# Reshaping a nanobody against an archaeal DUF211 protein

The target was an archaeal protein containing DUF211, a domain of unknown function. Its binding site lay mainly on two helices and the loops beside them, and the binder was a nanobody, a single antibody domain with three binding loops, CDR1 to CDR3.

Target sequence: MFIASYSKKHDVRHNVYIQRMVIDVLKPREVDIIEFSKALGSVDGINEVTTSVTEVDVKTETVKVTVKGSNIDFNIVMKVIEGYGAVIRSIDEVSVSK

Starting nanobody: QVQLAETGGGLVQPGGARTLSCAASESISKFSFLGWYRQAPGKPRELVAEIIGDVVTRYGDSLKGRFTISRDNAANTVNLQMNNLAPEDTALYYCNAARFRGGRRQDYWGQGTQVTVSS

The predicted pose of the binder on its target:
Amino acid sequence: MFIASYSKKHDVRHNVYIQRMVIDVLKPREVDIIEFSKALGSVDGINEVTTSVTEVDVKTETVKVTVKGSNIDFNIVMKVIEGYGAVIRSIDEVSVSK
Amino acid sequence: QVQLAETGGGLVQPGGARTLSCAASESISKFSFLGWYRQAPGKPRELVAEIIGDVVTRYGDSLKGRFTISRDNAANTVNLQMNNLAPEDTALYYCNAARFRGGRRQDYWGQGTQVTVSS
């Protein structure tokens, strides 16, 4: 009963949104890093993607994926990454703000 | 072994609309990428639209807003709605489905359906 009376204005003032994430990703070498990055940049709420190769192996590359935006949905980011056959090893940094 | 069959092509007047449909011989849920590409004579094949990871759509340059890709799980089809067609949209349109297996991209292509926009 009390919860149903909350206005949308109060919820907006208390909401925090993901503005940036740094994700450690194991990417197949066959996956083009440029196309991989463009796909992530096509996610609503993402304004900038930086993908840096940190380690190269025979079949894979370890990449540091930094996504920046206004309201990033990690579930969508995860689905794109996993769609390329890549594996998320860790989330190394998350920045949230109002 | 995966077969894709495009339908819906044909002759269209400028400003017209058309929906292309792509039927797959396996469940479209098995693919990480579902898309449409096109190729006009003397030009390279280019992305029209794709769905990635069942959630993200990408469109070729200048096509967003006129073209809409969608999937229909019940019909097991990938559809392309094209609006406000112009002669430069004349091309052979190809359905694409893809997935990664063992770190390798496996692409499947239809034979294409011709869309011709009369002048």

Residues are numbered sequentially along each chain, without an antibody numbering scheme. All structures and outcomes here were computed, and none was checked by experiment.

At the start, the nanobody's CDR1 rested on the end of one target helix, at G83 and Y84. CDR2 spanned both helices, reaching E35, A39 and S42 on one and I76, K79 and V80 on the other. CDR3 met the target's E30, V31 and Y84. Each design was made from, and compared with, the best one so far, called the incumbent.

## V to W at position 55

The nanobody's V55, in CDR2, lay against the target's I76 and K79. Replacing it with tryptophan made predicted binding much weaker, and the starting design remained the incumbent. No reliable pose emerged. A plausible reading is that the large indole ring could not fit where a compact valine had met the helix.

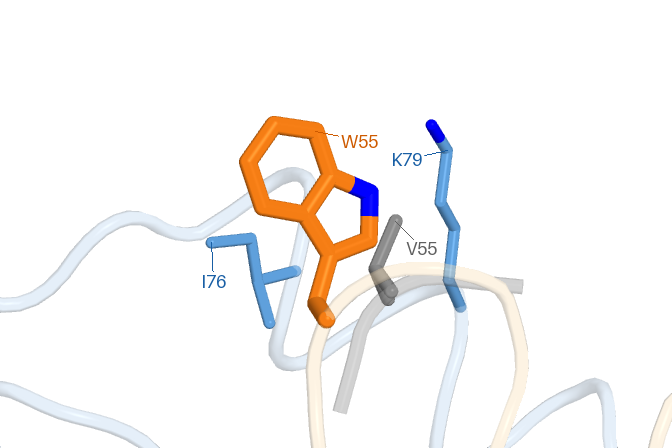
V to W at position 55 beside I76 and K79, with the old side chain in gray, the new one in orange and target residues in blue. In every panel, a dashed line is a polar contact in that particular model; the text counts only contacts that most of the models share.

## F to W at position 100 and G to L at position 103

In CDR3, F100 contacted the target's V31 and Y84, while G103 only grazed P28 and E30. Together the replacements gave stronger predicted binding, and this design became the incumbent.

W100 kept the old contacts, added P28, E30 and G85, and hydrogen-bonded to the backbone of G83 and Y84. L103 settled against P28, K59 and T60. Elsewhere, the nanobody's V56 lost the target's S42, and R104 lost E30. Both new side chains offered more nonpolar surface, and tryptophan brought a ring NH that phenylalanine lacks, but their shares of the gain could not be separated.

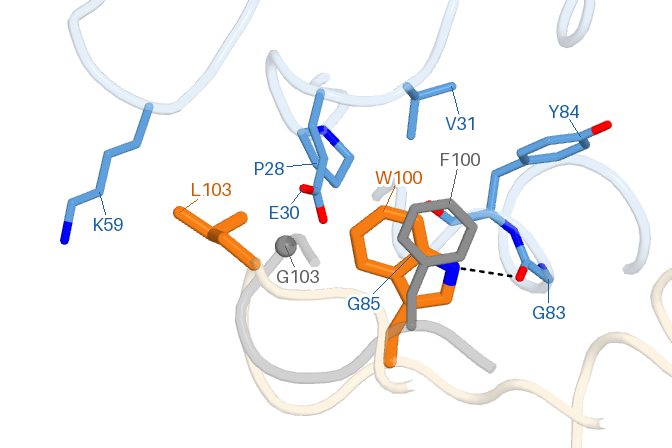
F to W at position 100 and G to L at position 103, with target residues including P28, V31, K59 and Y84.

## R to P at position 58

R58, in CDR2, formed a salt bridge with the target's E35 and leaned on A39. Proline was expected to hurt badly and was not kept. The model could not place this variant with confidence. Proline has neither arginine's charge nor its reach, and it also restricts the backbone, so several causes were possible.

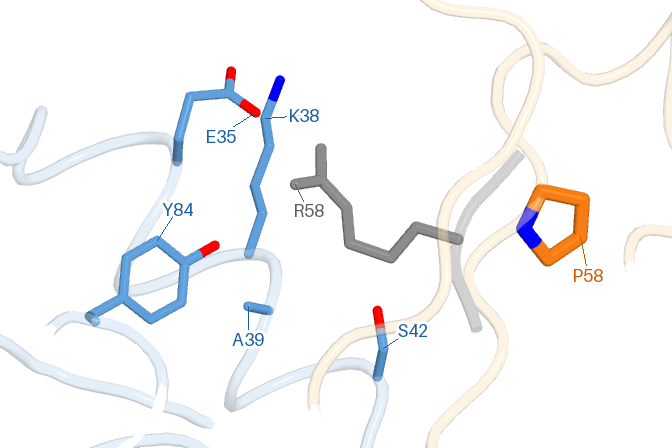
R to P at position 58, laid onto the earlier design's pose, near the target's E35, K38, A39 and S42.

## V to Y at position 56

V56, also in CDR2, sat between the target's helices against V43 and V80. With tyrosine there, predicted binding was far weaker, so valine stayed. The complex had no dependable pose, suggesting that a long, rigid ring with a polar tip was a poor match for this nonpolar spot.

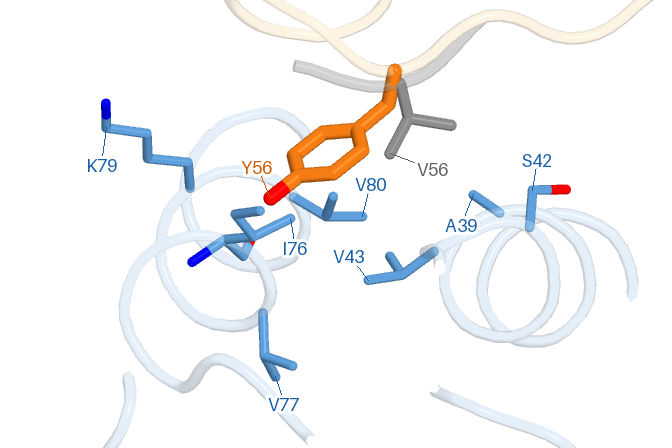
V to Y at position 56, laid onto the earlier design's pose, with target residues including S42, V43 and V80.

## G to S at position 53

G53, in CDR2, made only faint contact with the target's K79. Serine strengthened predicted binding greatly and was carried forward.

S53 pressed against K79 and hydrogen-bonded to its backbone. The nanobody's I52 lost contact with the target's Y84, and W100 lost its bond to G83. Serine probably suited this position because it added a hydrogen-bonding group with very little bulk.

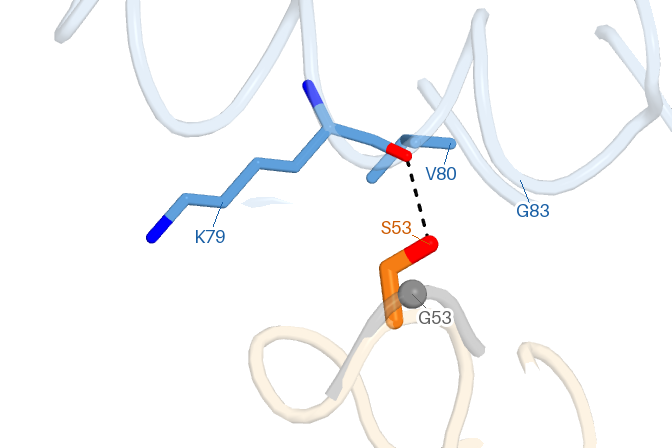
G to S at position 53, with the target's K79, V80 and G83.

## G to E at position 102

G102, in CDR3, just brushed the target's G85. Glutamate was expected to help, and it joined the incumbent. Yet E102 made no consistent contact with the target, so the contacts did not explain the gain. An effect on the loop's shape was one possibility.

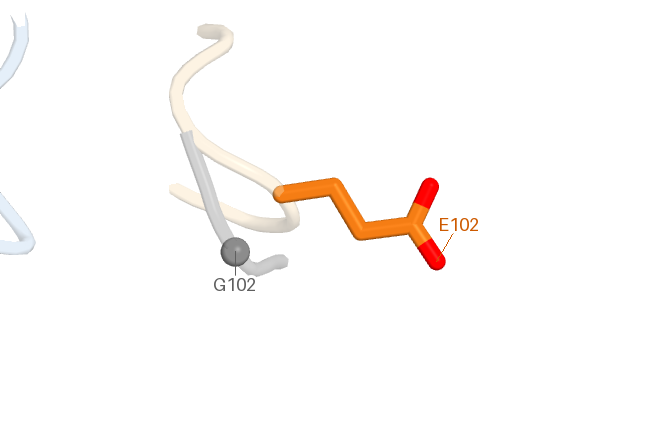
G to E at position 102, with no target residue close enough to be drawn.

## I to V at position 52

I52, in CDR2, lightly touched the target's A39 and Y84. Shortening it to valine weakened predicted binding, and isoleucine was retained. V52 made similarly slight contacts, now with V80 and Y84. The missing methyl group may have helped fill the interface or support neighbouring nanobody residues.

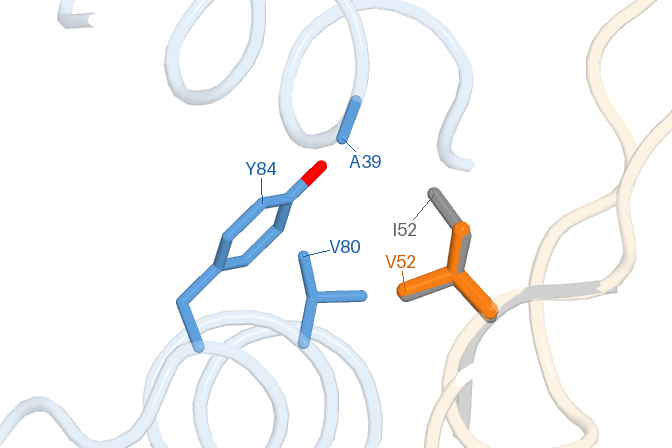
I to V at position 52, with the target's A39, V80 and Y84.

## I to L at position 52 and V to I at position 55

I52 skimmed the target's A39 and Y84, and V55 rested on I76 and K79. This pair of conservative replacements was expected to hurt, and the incumbent stood.

L52 packed against G83 and Y84, and I55 added V80 to the old contacts. However, the nanobody's V56 lost S42, V43 and V80. Closer packing at two positions seemed to have displaced a neighbour, though neither replacement could be blamed individually.

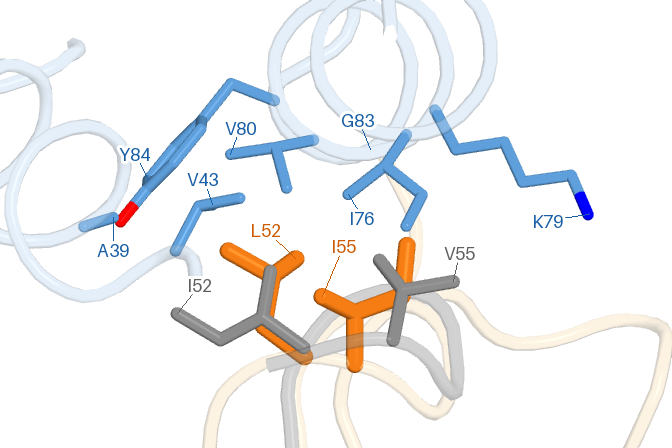
I to L at position 52 and V to I at position 55, with target residues including I76, K79, V80 and Y84.

## S to Y at position 32

S32, in CDR1, touched the target's G83 and hydrogen-bonded to its backbone. Predicted binding became much weaker with tyrosine, which was discarded.

Y32 still lay against G83, and the nanobody's I52 gained contact with A39, but the hydrogen bond was gone. Tyrosine's hydroxyl sits much farther from the main chain than serine's, probably too far to serve the same partner.

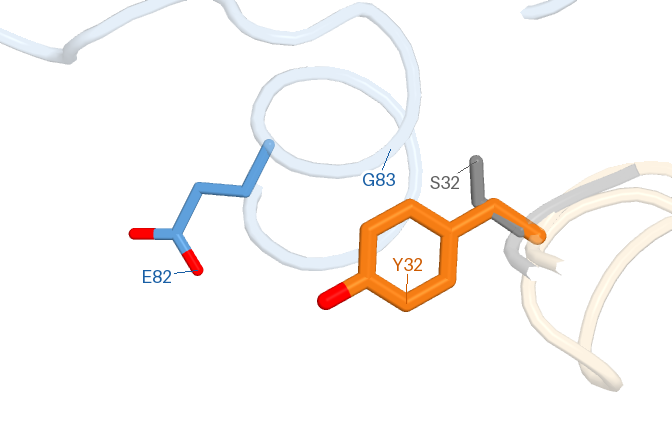
S to Y at position 32, with the target's E82 and G83.

## I to L at position 52 and R to H at position 58

I52 had marginal contact with the target's A39 and Y84, while R58 paired with E35 and lay along A39 and S42. The double replacement gave weaker predicted binding and was not adopted.

L52 contacted Y84 and H58 hydrogen-bonded to S42, but the salt bridge disappeared, as might be expected for a shorter, mostly neutral side chain. The nanobody's V56 again lost S42, V43 and V80. Both designs containing L52 shared that loss, which cast suspicion on the leucine without isolating its effect.

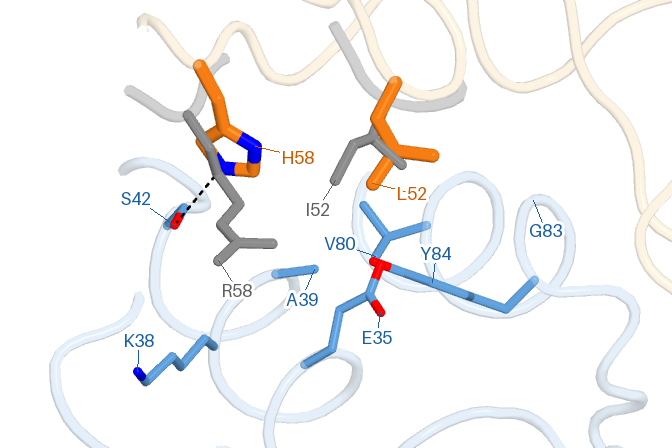
I to L at position 52 and R to H at position 58, with target residues including E35, A39, S42 and Y84.

## V to L at position 56

In the incumbent, V56 contacted the target's S42, V43 and V80. Leucine left predicted binding essentially unchanged, and valine was kept. L56 preserved all three contacts and added A39. The spot apparently had room for a slightly larger aliphatic side chain, though not for tyrosine, and the extra contact brought no clear benefit.

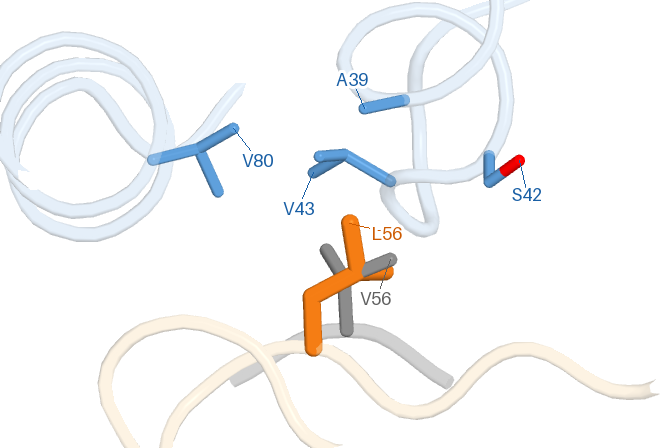
V to L at position 56, with the target's A39, S42, V43 and V80.

## F to V at position 33 and I to V at position 52

F33, in CDR1, lay against the target's G83 and Y84, and I52 was loosely in touch with A39 and Y84. Putting valine at both was expected to hurt severely, so the incumbent held.

V33 scarcely reached G83, while V52 moved against G83 and Y84. The nanobody's V55, V56 and W100 each gained an interaction, but V56 lost S42 and V43, and R58 lost A39. Removing the ring probably left a gap that shifted the interface. V52 had already been unfavourable alone, so the whole loss could not be assigned to position 33.

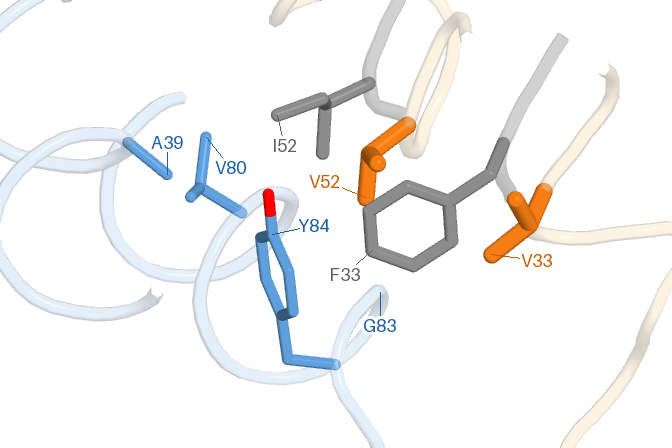
F to V at position 33 and I to V at position 52, with the target's A39, V80, G83 and Y84.

## F to Y at position 33

This design added a single hydroxyl to F33, the ring that met the target's G83 and Y84. Predicted binding was far weaker, and phenylalanine stayed.

Y33 made only glancing contact with those residues. The nanobody's I52 gained Y84 and V55 gained V80, but V56 lost S42 and V43, and R58 lost A39. Its E50 also came close to the target's E35, bringing two negative charges together. The hydroxyl probably had no room, forcing a rearrangement.

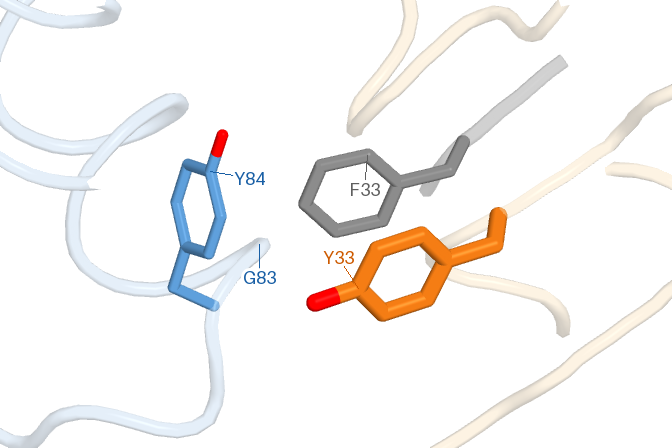
F to Y at position 33, with the target's G83 and Y84.

## S to R at position 32 and V to Q at position 55

S32 hydrogen-bonded to the backbone of the target's G83, and V55 touched I76 and K79. The two longer side chains weakened predicted binding sharply, and neither was kept.

R32 and Q55 contacted the same target residues as before, but the hydrogen bond vanished, as it had with Y32. Glutamine also put a polar amide beside the nonpolar I76. Either change could have been costly.

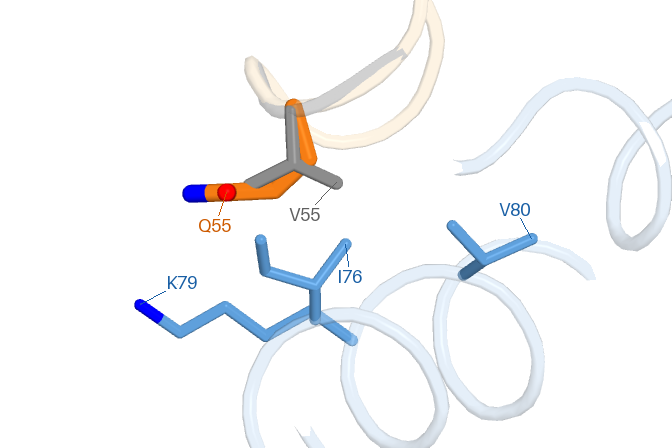
V to Q at position 55, with the target's I76, K79 and V80.

## W to L at position 100

W100 spread across the target's P28, E30, V31, Y84 and G85. Leucine was expected to hurt a great deal, and tryptophan remained.

L100 reached only Y84 and G85, and the nanobody's L103 lost T60. A new backbone hydrogen bond from its R105 to the target's E30, and contact between I52 and A39, did not compensate. This broad patch seemed to need a large, flat ring to span it.

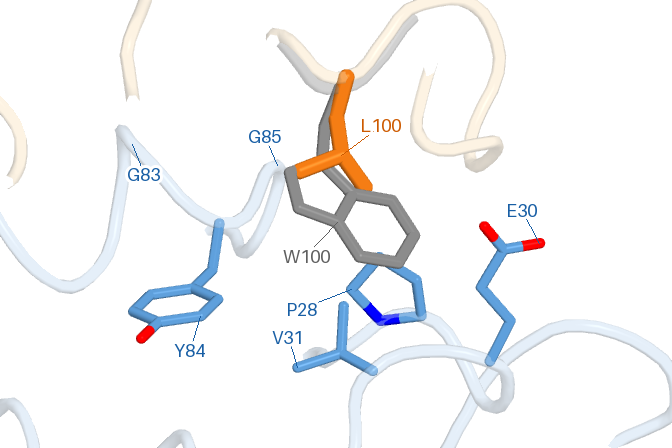
W to L at position 100, with target residues including P28, E30, V31, Y84 and G85.

## R to S at position 104

By this stage R104, in CDR3, formed a salt bridge with the target's E30. Serine made little difference to predicted binding, and the incumbent was retained. S104 hardly reached E30, so the bridge appeared dispensable, perhaps because water competes well for charged groups at the edge of an interface.

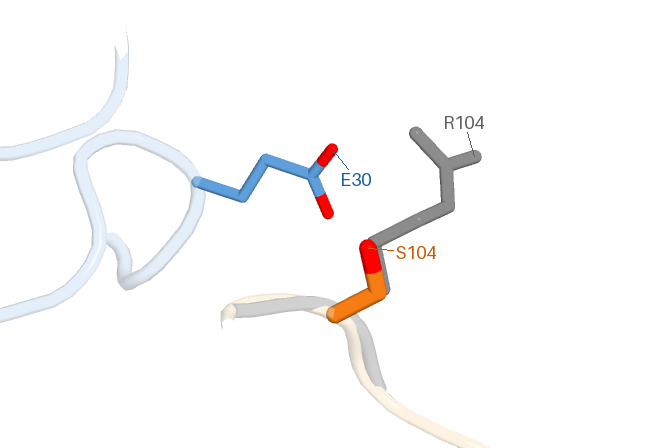
R to S at position 104, with the target's E30.

## The final design

The best design carried four replacements: G to S at position 53, F to W at position 100, G to E at position 102 and G to L at position 103. Its predicted binding was much stronger than the starting nanobody's, and its interface was modelled with confidence.

Final nanobody: QVQLAETGGGLVQPGGARTLSCAASESISKFSFLGWYRQAPGKPRELVAEIISDVVTRYGDSLKGRFTISRDNAANTVNLQMNNLAPEDTALYYCNAARWRELRRQDYWGQGTQVTVSS

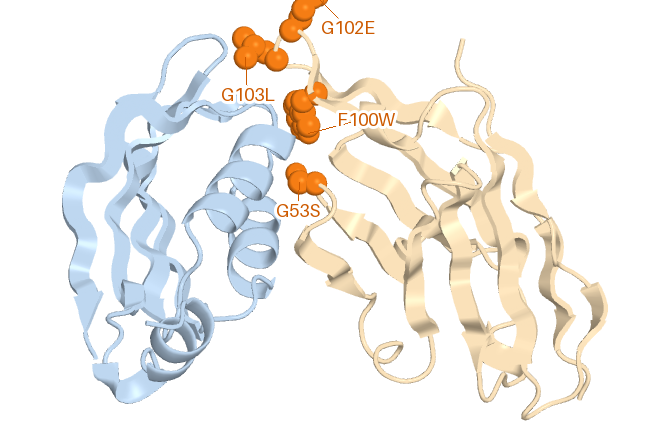
The whole final complex, with the target in pale blue, the nanobody in pale orange and side chains that differ from the start as orange spheres.

## What this target wants from a binder

The predictions favoured serines at binder positions 32 and 53, placed to hydrogen-bond with the target's backbone at G83 and K79. Around the target's Y84 they favoured phenylalanine at position 33 and tryptophan at 100, the latter reaching across to P28 and V31. Leucine at 103, against P28, K59 and T60, was favoured in combination with that tryptophan, and glutamate at 102 for reasons that remained unclear.

Along the helices, the preference was for modest aliphatic side chains: isoleucine at binder position 52, valine at 55, and valine or leucine at 56. Arginine at 58, paired with the target's E35, appeared worth keeping, whereas the salt bridge from 104 to E30 was optional.

The predictions argued against bulky aromatics at 32, 55 and 56, tyrosine at 33, proline at 58 and leucine at 100. They also disfavoured designs that gained nearby contacts while pulling V56 away from the target's S42 and V43.